# Redesigning a nanobody against a SET domain-containing protein

Our target is a SET domain-containing protein from Planctomycetia: MWGFFVSEPGRGRLEPGGSNRMGTNQPDLIVRKVRGMGRGVFAGRAFRKGEVIEVCPVVRIEPTPTGSLGSLDHYVFKWGTNGSLAVALGYGSLYNHSAVANARFSPRLAKDDIVFRASRDIAAGEQILIDYEWTEDDYAAFRSPAK

Our starting nanobody, numbered sequentially along its chain: QVQLVESGGGLVQAGGSLRLSCAVSGRTSSINIAGWFRQAPGKEREFVAGIAWYSDKTYVADSAKGRFTISRDNAKNSVYLQMDSLKPEDTALYYCAADAAKGGSLRVRSDRYNYWGQGTQVTVSS

In silico complex, binder last:
Amino acid sequence: MWGFFVSEPGRGRLEPGGSNRMGTNQPDLIVRKVRGMGRGVFAGRAFRKGEVIEVCPVVRIEPTPTGSLGSLDHYVFKWGTNGSLAVALGYGSLYNHSAVANARFSPRLAKDDIVFRASRDIAAGEQILIDYEWTEDDYAAFRSPAK
Amino acid sequence: QVQLVESGGGLVQAGGSLRLSCAVSGRTSSINIAGWFRQAPGKEREFVAGIAWYSDKTYVADSAKGRFTISRDNAKNSVYLQMDSLKPEDTALYYCAADAAKGGSLRVRSDRYNYWGQGTQVTVSS
């Protein structure tokens, strides 16, 4: 197989477990600068559709009188319906947006975490992207009593 | 970090049209959704229209459906509200707003938006 050991450049040493992975000491998730987007999270290995990428504990932030958290404004998730916000630990607050995202996030309010899961196969080196988007459910929830 | 400046308000006769503009500057990569709210004297601020920053999916309040269109120009980082068939009850101070927080519900609520402009007055005479 002409490209077997060359198709994954890196250390090129004897591999733990005979894996196709080159650079087996690479982290699964890699932070890089992304032009126009700040920092982003990249796959250090392939993820299969449906695979859990990361489970991120969150730190809750209660609503503030000013409504602004300074630089944290860029890193928060809406948390429940009472105006609370959350910062995801691990890499959870660093995933960038795409309308054609390759991952999705699922808040678990009772567990105070967010599950990030591949929504399609993600190749090593690919940026992991989630959809931040407005949904029709947001509009329906507005019509519910949530004072 | 994000600045919003509205323009395009003014006095117009009933049945007329106006186009509001909102120039967005600063760290725009953090914005998820932008929208327009309005507030008439003695009333609470109400949602008019919203647009998802990246997908251009739009939502328009029932009171404005068929008359108002929200759009944006990615190259200019601007959001527009085209208002047609204006009525005297559309008279209000119109605010541009942007929401940076990811996910969630209730984006039609004004307390969910982090950034606000100063507003532009629209007055519709009968």

Every structure and binding effect we discuss is a computational prediction, not a measurement.

## Round 1: K102Y

For the K102Y variant, we'd expect weaker binding than the starting design's. Our Lys102, in CDR3, hydrogen-bonds to the target's backbone at His74, Val76 and Lys78, and lies against Phe77 and Tyr132. With tyrosine, the complex cannot be modelled reliably. Perhaps a rigid ring cannot replace that slender chain and its charged tip.

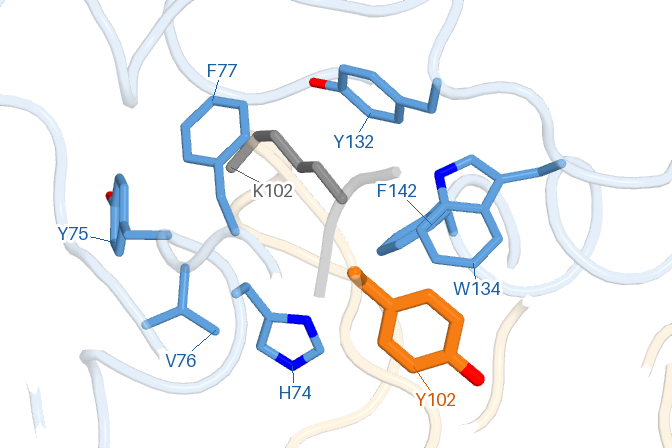
K102Y near target His74, Phe77 and Tyr132, with the old side chain gray, the new one orange and target residues blue. The close-ups each come from a single predicted structure, whose polar contacts are dashed; the text follows the consensus of the predictions, so the two can differ.

## Round 2: K102T+G104Y

The K102T+G104Y substitutions reduce predicted affinity. We again give up the lysine, while our Gly104, which only grazes target Lys78 and Asp138, becomes bulky. No dependable structure emerges, and either change could be responsible.

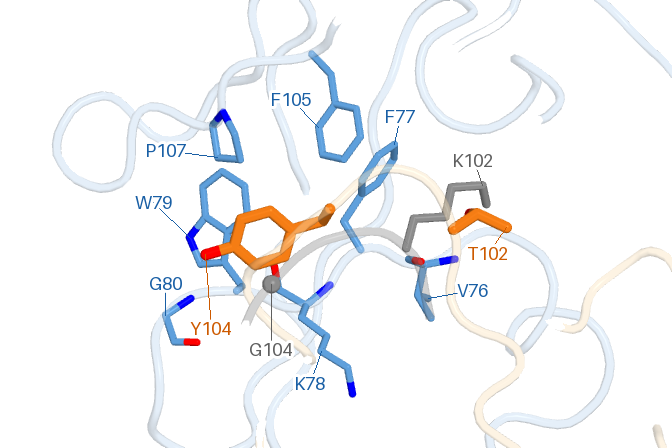
K102T+G104Y, overlaid on the earlier pose, near target Val76, Phe77 and Lys78.

## Round 3: Y54R

Y54R likely makes the nanobody a tighter binder. In CDR2, our Tyr54 rests against target His97. Arginine keeps that contact and adds a salt bridge and a backbone hydrogen bond to Glu133, so complementary charge plausibly helps. The nanobody also repositions, and its Lys102 picks up target Tyr75 and the Ser93 backbone. This becomes the running best.

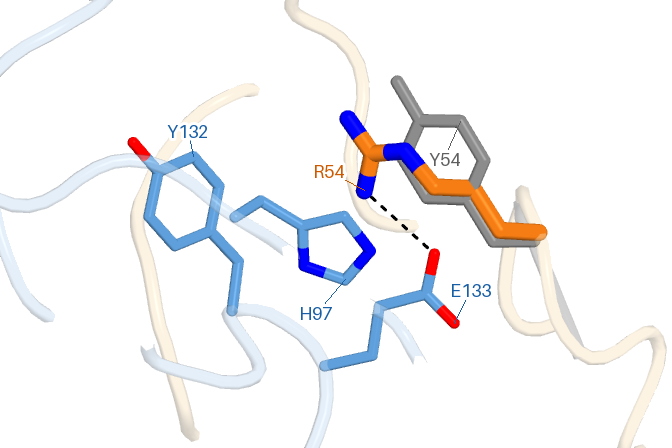
Y54R near target His97 and Glu133, with the old binder overlaid on the new pose.

## Round 4: N32E+T58L+D111L

For N32E+T58L+D111L, we'd expect far weaker binding than the running best's. Our Asn32, in CDR1, touches target Tyr132, while Thr58 has no lasting contact and Asp111 just brushes target Asn82 and Gly83. Placing a charge beside that aromatic ring might be costly, but the variant has no trustworthy pose, and we cannot separate the changes.

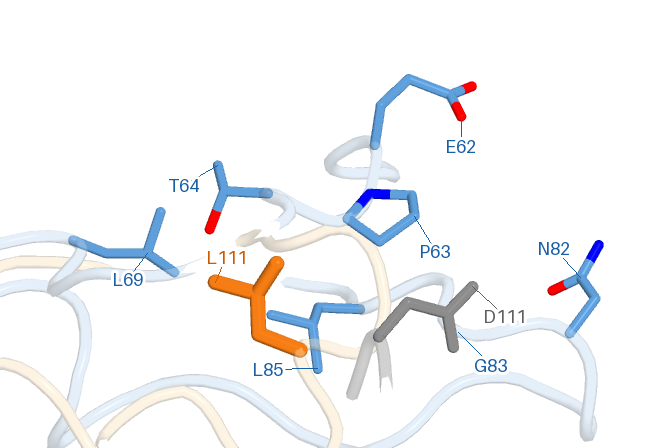
D111L, overlaid on the earlier pose, near target Asn82, Gly83 and Leu85.

## Round 5: S30N+G103S

The S30N+G103S substitutions lower predicted affinity. Our Ser30 hydrogen-bonds to target His74, and our Gly103 pairs backbone to backbone with Tyr132. Longer side chains could disturb either arrangement, though the variant's placement is too uncertain to tell.

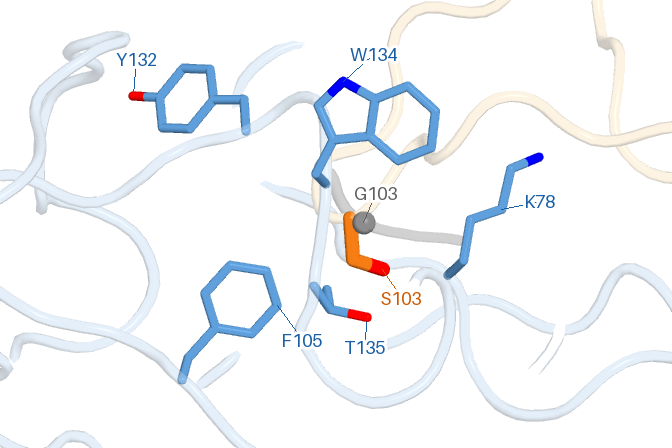
G103S near target Lys78, Tyr132 and Trp134.

## Round 6: N114R

N114R likely gives us a tighter binder than the running best. By now our Asn114, late in CDR3, only skims the target. Arginine forms a salt bridge with target Asp73, hydrogen-bonds to the Gly67 backbone and leans on Leu85, while our Tyr115 gains contact with Ser68. Extra reach and positive charge seem to suit this acidic spot. We carry it forward.

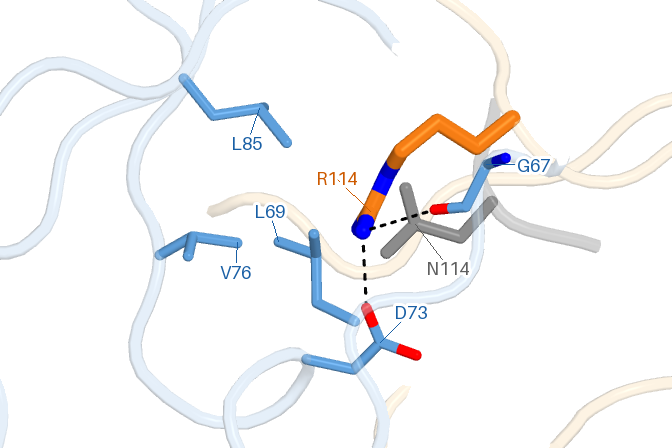
N114R near target Gly67, Asp73 and Leu85.

## Round 7: G104R+L106M+Y113F

For G104R+L106M+Y113F, we'd expect binding to be weaker than the running best's. Our Arg104 finds a salt bridge with target Asp131, and our Phe113 meets Trp134 and Phe142. At position 106, methionine trades leucine's contacts with target Lys78 and Phe142 for Pro107. But the nanobody moves, and its Arg54 and Ser55 lose their backbone hydrogen bonds to Glu133. The new contacts may not repay that loss.

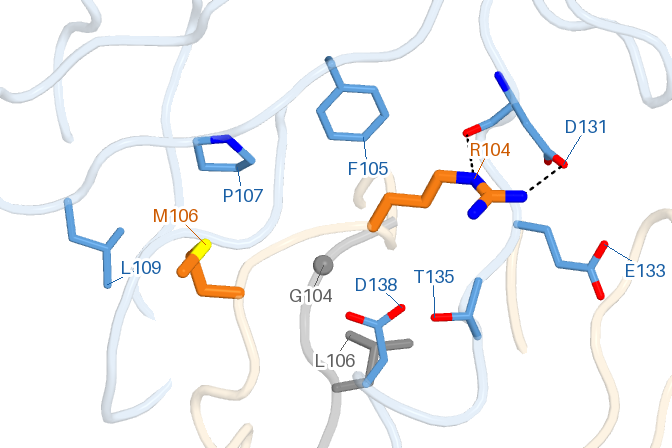
G104R+L106M near target Pro107 and Asp131, with the old binder overlaid on the new pose.

## Round 8: A100S+L106F

The A100S+L106F substitutions enhance predicted affinity. Both sit in CDR3. Serine keeps alanine's contact with target Asp73 and adds a hydrogen bond to its backbone. Phenylalanine gives up leucine's contact with target Lys78 but stays against Phe142, a natural aromatic partner. Either could explain the gain, and both enter the running best.

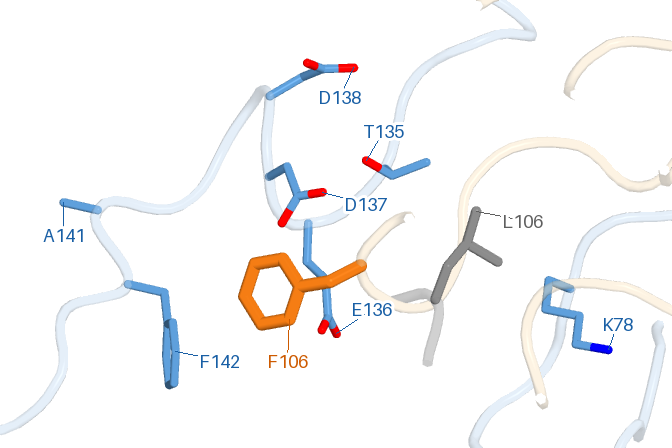
L106F near target Lys78 and Phe142.

## Round 9: D99E

D99E likely leaves binding neither tighter nor looser. Our Asp99 started with a salt bridge to target Lys78 but no longer holds it. The longer glutamate restores the bridge, while our Ser100 loses its bond to Asp73 and our Lys102 leaves Tyr75. Gains and losses may cancel, and the running best stands.

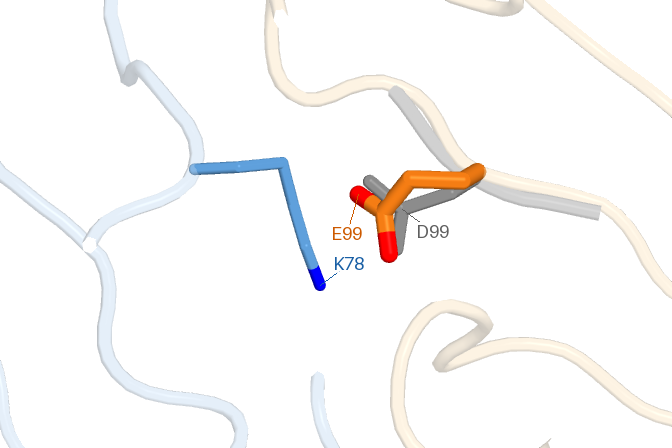
D99E beside target Lys78.

## Round 10: S55L+R109Y

For S55L+R109Y, we'd expect weaker binding than the running best's. Our Ser55 hydrogen-bonds to target Glu133 through both backbone and side chain. Leucine touches target Ala99 but keeps only the backbone bond. Our Arg109 hardly reaches target Thr81, and tyrosine finds no steady partner. The missing hydroxyl is a reasonable suspect, though our Tyr115 also loses its contacts with Gly67 and Ser68.

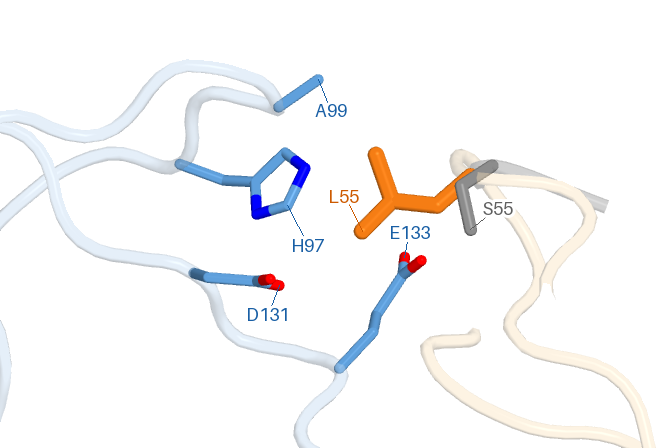
S55L near target His97, Ala99 and Glu133.

## Round 11: A101D

The A101D substitution sharply reduces predicted affinity. Our Ala101 sits against target Lys78. Aspartate makes a salt bridge there and touches Val76 and Leu85, while our Arg114 loses Leu85. Why so costly, given the new bridge? Possibly a carboxylate sheds its water poorly among those hydrophobic neighbours, and it may compete with our Asp99, which now engages the same lysine.

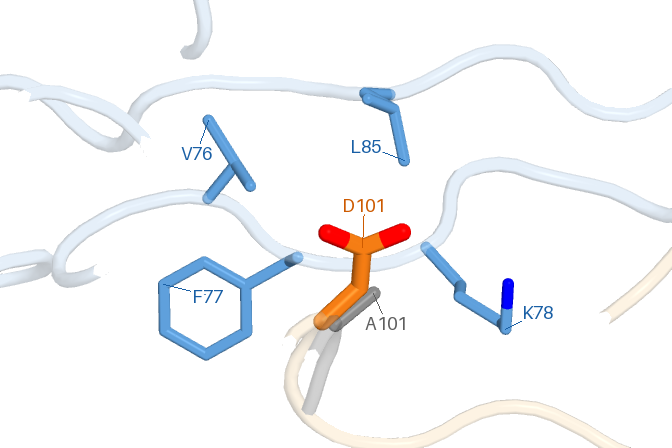
A101D near target Val76, Lys78 and Leu85.

## Round 12: S100A+K102G+F106P

S100A+K102G+F106P likely makes a much looser binder than the running best. We remove the hydroxyl that bonds to target Asp73, the lysine chain lying along Tyr75, Phe77 and Tyr132, and the ring facing Phe142. No reliable complex is predicted. The result fits an important role for our Lys102, without isolating it.

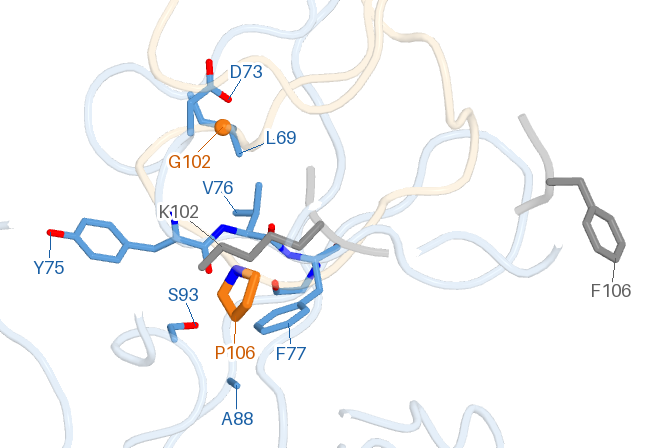
K102G+F106P, overlaid on the earlier pose, near target Asp73, Tyr75 and Phe77.

## Round 13: S55P+Y59H

For S55P+Y59H, we'd expect far weaker binding than the running best's. Proline has neither a hydroxyl nor a backbone NH, and both of our Ser55's hydrogen bonds to target Glu133 disappear. The nanobody settles differently, and its Trp53 and Arg54 lose their backbone bonds to Glu133 too. Neither tyrosine nor histidine at our position 59 holds a contact here, so proline is the likelier cause.

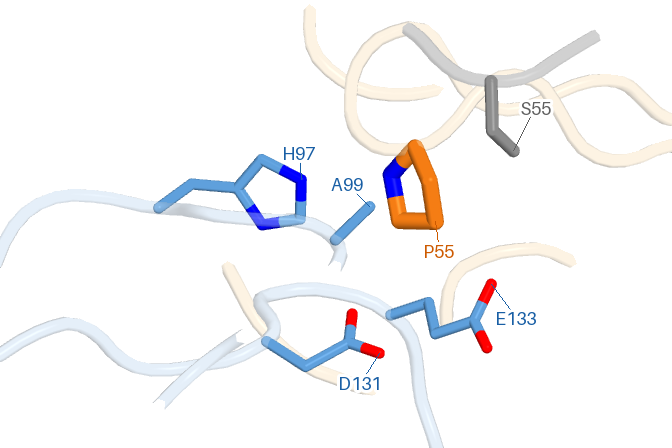
S55P near target His97 and Glu133.

## Round 14: S29F+D99E+R112Y

The S29F+D99E+R112Y substitutions raise predicted affinity. In CDR1, our Ser29 has no stable partner, whereas phenylalanine reaches target His74. Our Glu99 again bridges to target Lys78. Tyr112 keeps arginine's contact with that lysine and adds a backbone hydrogen bond, without bringing a positive charge. Our Gly103 does lose its bond to Tyr132, and our Arg114 now lies close to Lys78.

Since D99E alone is predicted to be neutral, the gain probably needs at least one of the aromatic changes. We keep all three.

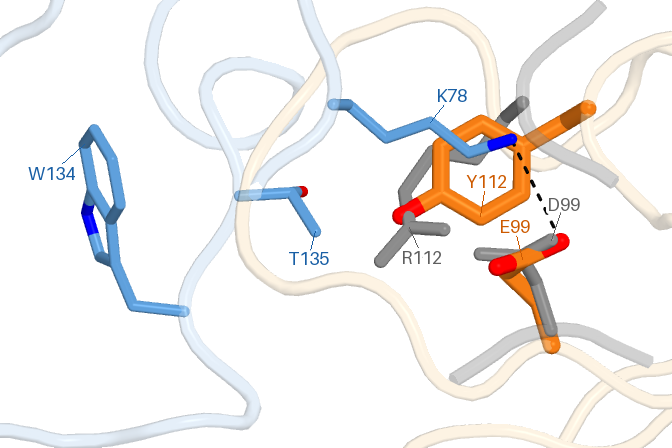
R112Y+D99E near target Lys78, Trp134 and Thr135.

## Round 15: G104R+Y112P+R114F

G104R+Y112P+R114F likely makes binding much looser than the running best's. Our Gly104 pairs with the backbone of target Glu136, whereas arginine there only touches target Phe105. Proline loses our Tyr112's hold on Lys78. Phenylalanine finds target Phe142 but abandons our Arg114's links to Gly67, Asp73 and Leu85. The nanobody shifts, and its Arg54 and Glu99 lose their salt bridges. With so much disturbed, we cannot single out one change.

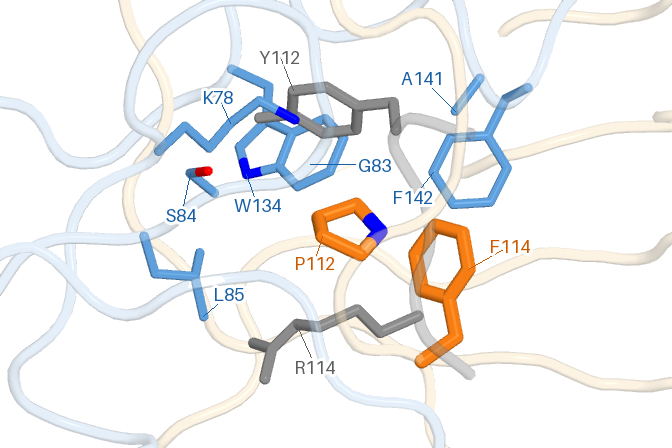
R114F+Y112P near target Lys78, Leu85 and Phe142.

## The final design

Our overall best comes from round 14 and carries S29F+Y54R+D99E+A100S+L106F+R112Y+N114R. It has a confidently modelled interface and is predicted to bind far better than the start.

Its sequence: QVQLVESGGGLVQAGGSLRLSCAVSGRTFSINIAGWFRQAPGKEREFVAGIAWRSDKTYVADSAKGRFTISRDNAKNSVYLQMDSLKPEDTALYYCAAESAKGGSFRVRSDYYRYWGQGTQVTVSS

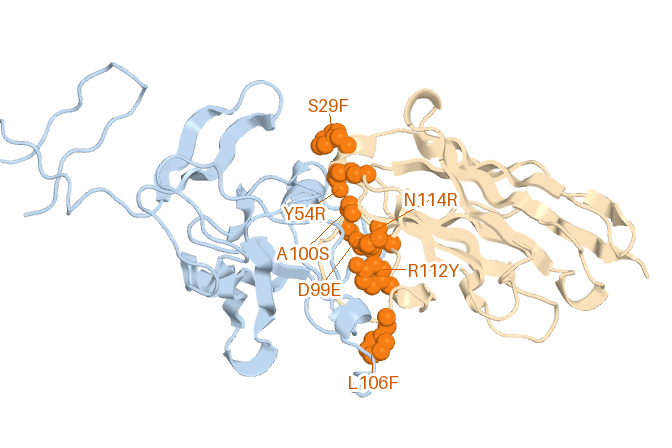
The final complex, with the target pale blue, the binder pale orange and side chains that differ from the start as orange spheres.

## What this target wants

The predictions favor a CDR3 lying along the target's His74 to Lys78 stretch, with lysine at binder position 102 and a small, uncharged alanine at 101. They also favor long, positive side chains facing the target's acids: our Arg54 at Glu133 and our Arg114 at Asp73. Each improves predicted binding on its own. Beside Arg54, a serine at 55 seems well suited to holding Glu133.

Aromatics at binder positions 29, 106 and 112, serine at 100 and glutamate at 99 are supported only in combination.

The predictions argue against replacing our Lys102 or putting aspartate at 101. More tentatively, they disfavor leucine or proline at 55 and enlarging our Gly103 or Gly104. And a new salt bridge is not enough by itself: we have to ask what surrounds it and which contacts it displaces.